The starting design is a 75-residue helical minibinder that lies against a GreA/GreB family elongation factor from a Peptococcaceae bacterium.

Target sequence: MKKLSISIHAFESILESLVKLEEERDLILEYYVDPNDRARISQLIEKYIETIDLFLGIVEREDTWDKKLPLVTLDCEVEVEDILTQVRQKLRLVNATDEIKHGDVSIFSAPGNALLLKKTGSIVELELPAGKKKYRITGINAII

Starting binder sequence: MSREEFEEALRALLERLRRRFGSKRSRIAQLFYRYFSRDEVERLAEEIGLSEDEVLDIIEDAFDAFADRYLDPDD

Co-folded model of the target and the binder:
Amino acid sequence: MKKLSISIHAFESILESLVKLEEERDLILEYYVDPNDRARISQLIEKYIETIDLFLGIVEREDTWDKKLPLVTLDCEVEVEDILTQVRQKLRLVNATDEIKHGDVSIFSAPGNALLLKKTGSIVELELPAGKKKYRITGINAII
Amino acid sequence: MSREEFEEALRALLERLRRRFGSKRSRIAQLFYRYFSRDEVERLAEEIGLSEDEVLDIIEDAFDAFADRYLDPDD
């Protein structure tokens, strides 16, 4: 059976984002004053790091430079499609320490957590400004 | 693959990481060393005909030499 393969661009983008998250972990946790929230966020970060480390250890690297990703990661762009209206939008997954721009979703928010580590084709329920709706993930790309 | 070819590949990797992600020493170290899992070092040792310790020494020496010339110290 052929192993999962990603481009060198994707590998390095996921890796850099992981390292940045590890560097910023303590700063992120200081943002959460409530101890129960802090414990929950710490656990989310730990699970993400462990999952991504395992993933990067098992994928093969192709000498290509396309941005396509097999799963939703920190610092990626996700295209989602409302399953009823078929309206599409792009979302960027960011961490709490980044300046939030239009179209950004924190990985620690409810919609960010629902998207994180999902694959293309997955259906997720997201609460976005337009309300709580079901979406299909139609594309996942590393941010250049 | 020869030892010389491996050393050239290490330099090429480091230059790509610097070009893409900046020159902060600690950042590039964390990126660079993540390429070399235990399984990868074992495979490289077999391919080159060296011990795993020798491969690790080559990797570390390549980083240190590159960092001294091209990377910035941490803040």

Every structure and every effect described here is computed, and none has been measured.

The binder uses its first two helices to cover an acidic stretch of target helix. From helix 1, R16 and R20 form salt bridges with target E12. R16 also rests against target W65, while R20 lies along target H9 and hydrogen-bonds to it and to S13. Binder L17 touches target E12, and binder F21 covers target E12 and E16.

Helix 2 supplies a nonpolar middle with charged ends. Binder L31 sits on target L15, E16 and V19, with binder Q30 also against V19. Binder Y35 lies across target F11, E12, L15 and R61 and hydrogen-bonds to E12. To either side, binder R27 pairs with target E16 and E23, and binder R34 with target E22 and D53. Each trial swaps binder residues in the parent sequence, meaning the best design so far, and is compared with that parent.

Trial 1 makes the swaps R20→I and F21→Y in helix 1, and the variant is predicted to bind more weakly. It has no reliable docked position, so its contacts cannot be read. Isoleucine cannot reproduce the arginine's salt bridge to target E12 or its hydrogen bonds to H9 and S13, whereas tyrosine keeps the ring that covers E12 and E16. That makes position 20 the likelier cause, although the pair cannot settle it. The parent sequence stays.

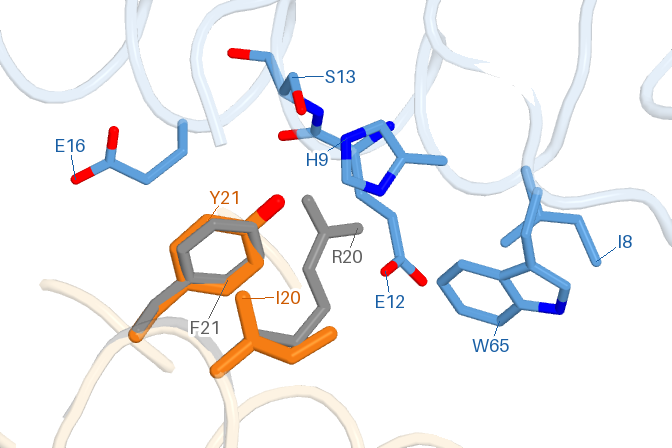
R20→I and F21→Y laid onto the parent's pose near target H9, E12, S13 and E16, with old side chains in gray, new ones in orange and target residues in blue. Here and below, any dashes link polar atoms that lie close in one sampled model; the description keeps to bonds found in a majority of the models.

Trial 2 tests R20→H alone, which the calculation strongly disfavors. Again the model cannot place the binder with confidence. Histidine can hydrogen-bond, but it is shorter than arginine and mostly uncharged at neutral pH. The position appears to need arginine's reach and charge to engage target H9, E12 and S13 together, and R20 is kept.

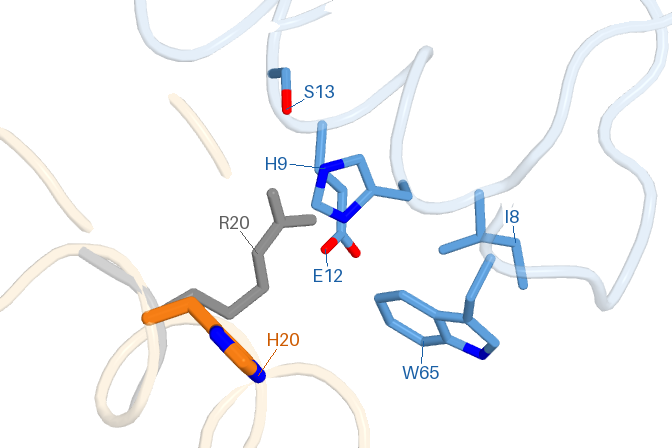
R20→H laid onto the parent's pose, with target H9, E12 and S13 among the residues drawn.

Trial 3 combines L31→M in helix 2 with D39→R in helix 3, and the pair is predicted to improve binding. Methionine covers the same target residues as leucine did: L15, E16 and V19. Position 39, which had no lasting contact as an aspartate, now forms a salt bridge with target E60 and a hydrogen bond to the backbone of target I58. Elsewhere, binder K24 picks up target E23, and binder R27 and R34 settle against target V19 and L18, while R16 leaves target W65 and R27 loses its bridge to target E16. Turning a negative charge near E60 into a positive one is an attractive explanation, but a better fit by the flexible methionine may also contribute. Both swaps enter the parent sequence.

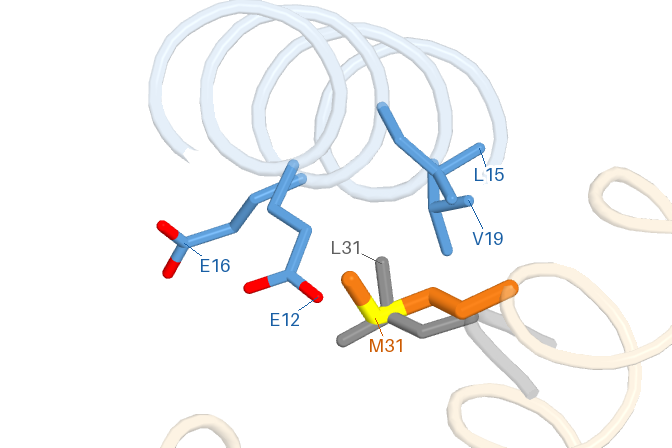
L31→M beside target E12, L15, E16 and V19.

Trial 4 introduces L44→A in helix 3 and I59→L in helix 4, giving a design predicted to bind more tightly. Neither position holds a contact with the target before or after. At the interface, binder R16 returns to target W65, L17 to target E12 and R27 to its bridge with target E16, while Y35 slips off target L15. The swaps may adjust how the binder's helices sit against each other, but the contacts do not reveal the cause. Both are carried forward.

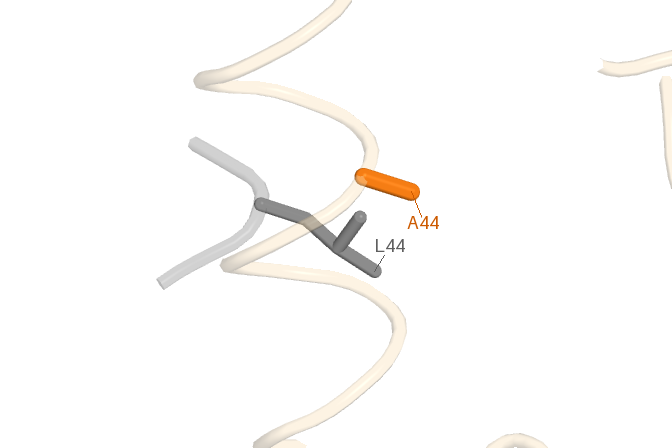
L44→A, with no target residue close enough to be drawn.

In trial 5, M31→F is disfavored by the calculation. The ring touches the same target L15, E16 and V19, and binder Y35 regains target L15. Helix 1 loosens, however: R16 no longer rests on target W65, L17 on E12, or R20 on H9. A rigid ring may prop the binder away from a surface that leucine and methionine can fit more closely. M31 remains.

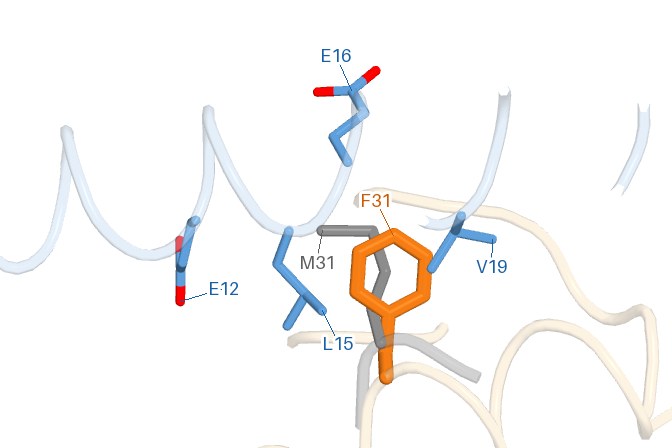
M31→F with target E12, L15, E16 and V19.

Trial 6 pairs L13→Y in helix 1 with R43→N in helix 3, and predicted binding is much weaker. Position 13 only grazes target E12 with either side chain. In the parent, binder R43 forms a salt bridge with target E60, which the short, neutral asparagine gives up. Binder Y35 also loses both its hydrogen bond and its packing with target E12, and binder R39 ends up near the like charge of target K3. Either the lost bridge or a distortion caused by the bulky tyrosine could be responsible. Neither swap is kept.

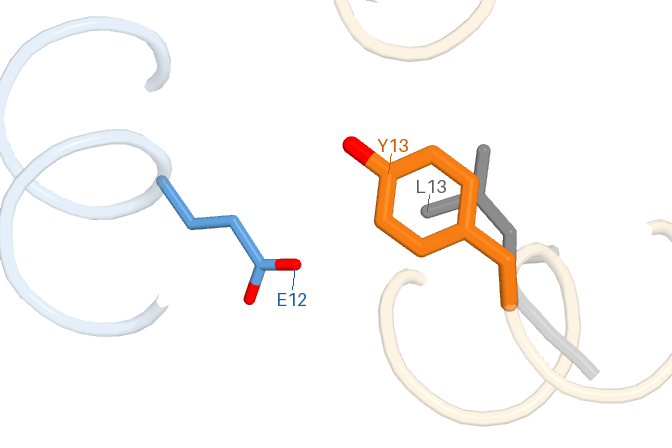
L13→Y near target E12.

Trial 7 tries R43→K by itself, and predicted binding is essentially unchanged. Lysine keeps the positive charge but makes no steady contact with target E60. That particular bridge therefore looks dispensable, perhaps because binder R39 also pairs with E60. The drop in trial 6 more likely reflects the tyrosine, the removal of charge at 43, or both. The parent sequence retains R43.

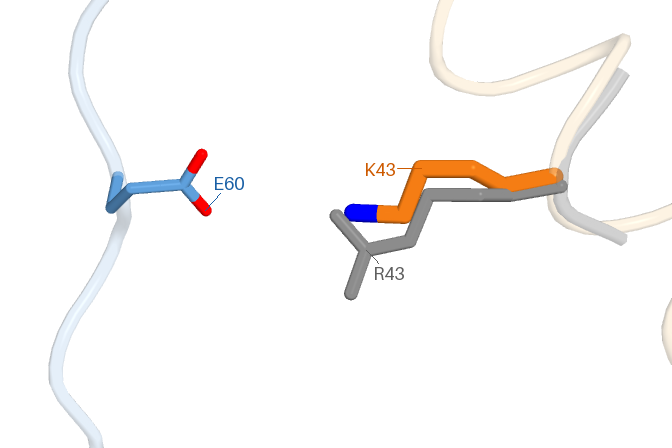
R43→K and target E60.

Trial 8 swaps K24→R in the loop before helix 2 and R27→N within that helix, which is predicted to impair binding severely. Position 24 keeps its salt bridge with target E23. Binder R27 had bridged target E16 and E23 while lying along V19 and K20, but asparagine merely brushes V19 and E23. The binder seems to shift: S37 meets target G57 and Y35 meets target L15, while R16 and L17 lose packing and R20 loses its hydrogen bond to target H9. Losing the long, charged side chain at 27 is the more plausible cause, though it is not tested alone. Both swaps are dropped.

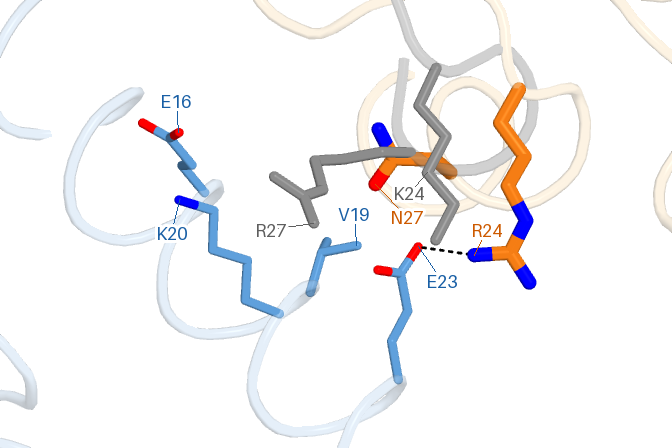
R27→N and K24→R with target E16, V19, K20 and E23.

Trial 9 shortens a helix 3 side chain with E40→D, and the calculation favors it. The glutamate both lay against target R61 and formed a salt bridge with it, and the aspartate keeps only the bridge. A shorter acid may hold the same charge pair with less freedom to give up, but the contacts themselves show no gain. D40 joins the parent sequence.

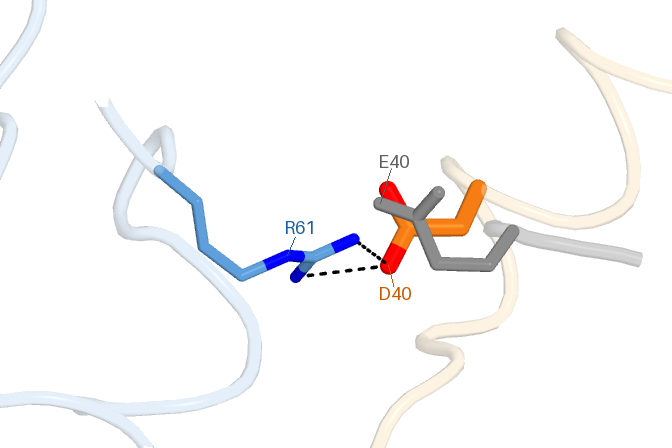
E40→D next to target R61.

Trial 10 reverses a charge in helix 3 with E42→R, leaving predicted binding about where it was. Neither side chain engages the target, and the only change is that binder R27 stops resting on target V19. Extra positive charge seems to offer little where it has no partner. E42 stays.

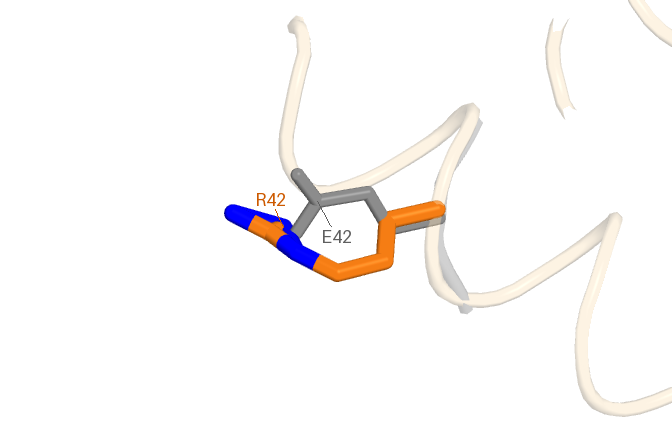
E42→R, which has no target residue near enough to show.

Trial 11 brings together F21→D in helix 1 and R34→K in helix 2, and the variant is predicted to bind far more weakly. No dependable pose emerges. Aspartate removes the ring that covered target E12 and E16 and would put a negative charge beside both. Lysine keeps the charge at 34 but may not span target E22 and D53 as arginine's broad tip does. Repulsion at 21 is the more obvious suspect, but the effects are not separated. The parent sequence is unchanged.

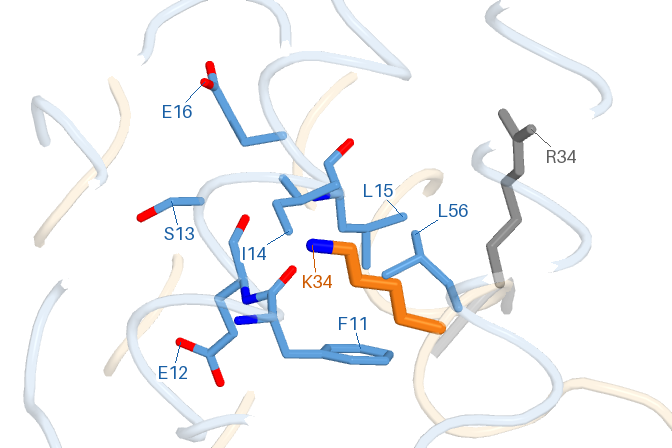
R34→K laid onto the parent's pose, with target F11, E12, L15, E16 and L56 among the residues drawn.

In trial 12, F21→Y and Y35→N together are strongly disfavored by the calculation. Tyrosine at 21 still covers target E12 and E16. Asparagine at 35 keeps the parent's backbone hydrogen bond to target R61 and adds one from its side chain, but gives up the ring's packing on F11, E12 and R61 and the hydrogen bond to E12. Binder L17 also leaves target E12, and binder R20 loses its packing on target H9 and its bond to S13. The missing ring at 35 probably matters most, although F21→Y appears only in disfavored pairs and cannot be called harmless. Neither swap is adopted.

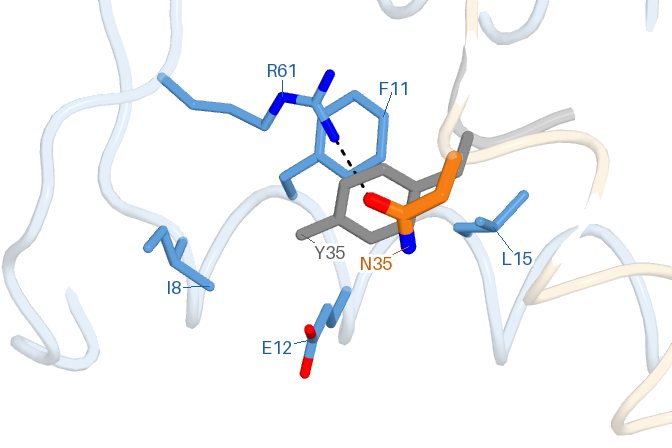
Y35→N among target I8, F11, E12, L15 and R61.

Trial 13 makes two helix 2 swaps, Q30→N and Y33→F, with no appreciable effect on predicted binding. The shorter amide still reaches target V19, and position 33 stays clear of the target with or without its hydroxyl. Binder R16 comes off target W65 at no evident cost. These positions appear to tolerate conservative changes, and the parent sequence stands.

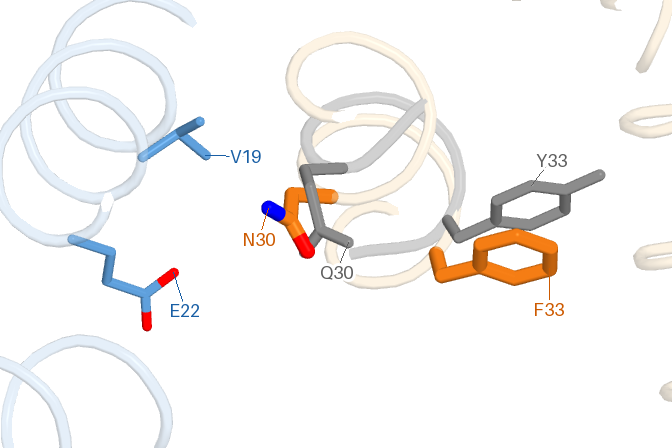
Q30→N and Y33→F near target V19 and E22.

Trial 14 applies L17→I in helix 1 and R39→F in helix 3, and the predicted loss of binding is large. The binder's placement becomes too uncertain to yield contacts. Phenylalanine cannot replace the salt bridge to target E60, and isoleucine, which branches close to the backbone, may fit poorly where leucine touched target E12. Either could contribute, and both are discarded.

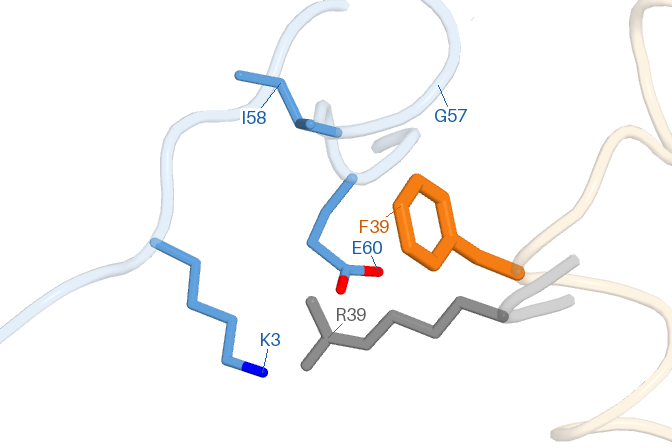
R39→F laid onto the parent's pose by target K3, G57, I58 and E60.

With trial 15 come R27→Y and Y35→E, both in helix 2, and the design is predicted to bind much more weakly. The model finds no pose it can trust. Tyrosine lacks the charge that paired with target E16 and E23, while glutamate removes the ring from target F11 and would bring an acid close to E12. This agrees with trials 8 and 12, though neither position is isolated. R27 and Y35 are retained.

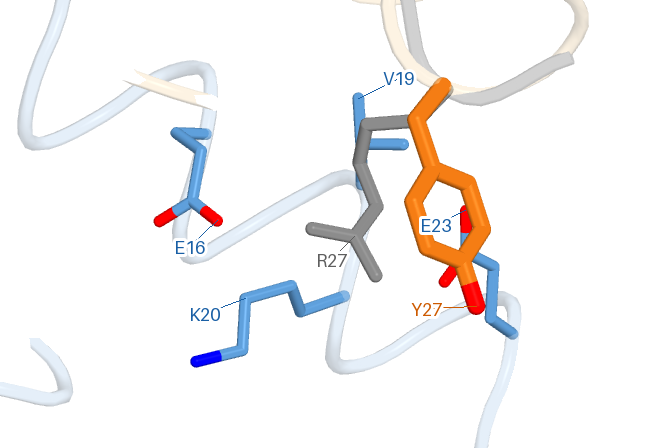
R27→Y laid onto the parent's pose with target E16, V19, K20 and E23.

Trial 16 places aromatics in helices 1 and 3 with L17→Y and R39→W, which are predicted to impair binding sharply. Tyrosine still touches target E12, but tryptophan loses the bridge to E60 and finds no lasting contact in its place. Binder R16 leaves target W65, and binder R20 loses its hydrogen bond and packing with target H9. Crowding at 17 could account for the loosened helix 1, but as in trial 14 the cost cannot be divided between the two positions. The parent sequence is kept.

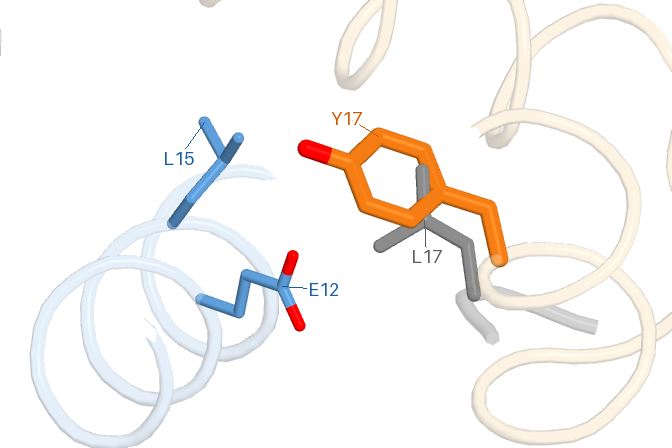
L17→Y beside target E12 and L15.

The best design overall is the one from trial 9, carrying L31→M, D39→R, E40→D, L44→A and I59→L. It has a confidently modelled interface and is predicted to bind far more tightly than the starting design.

Final binder sequence: MSREEFEEALRALLERLRRRFGSKRSRIAQMFYRYFSRRDVERAAEEIGLSEDEVLDILEDAFDAFADRYLDPDD

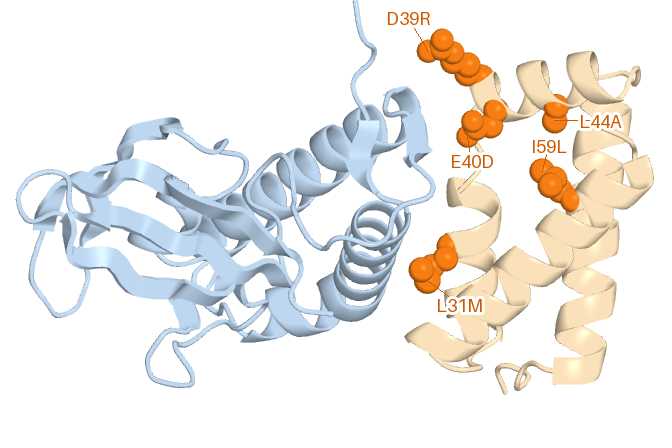
The final complex, with the target in pale blue, the binder in pale orange and the side chains that differ from the start as orange spheres.

On this target, the predictions favor long, positive side chains aimed at specific acids. The clearest case is binder R20, which engages target H9, E12 and S13 and, in the final design, the backbone of I144. Paired swaps also support binder R27 against target E16 and E23 and binder R39 against target E60, and less directly R34 against target E22 and D53. Binder R16 adds to the hold on E12 but was never varied. Target R61 calls for the opposite charge, with aspartate favored over glutamate at binder position 40.

Between these charges, the favored design has a flexible nonpolar residue, M31, on target L15 and V19, leucine at 17, and rings at 21 and 35 that cover target E12, E16 and F11. Binder positions 30, 33, 42 and 43 accept some substitutions with little predicted change, and swaps away from the interface, as at 44 and 59, can help. The calculations argue against a ring at 31, acids beside target E12 or E16, and short or uncharged replacements for the arginines at 20, 27 and 39.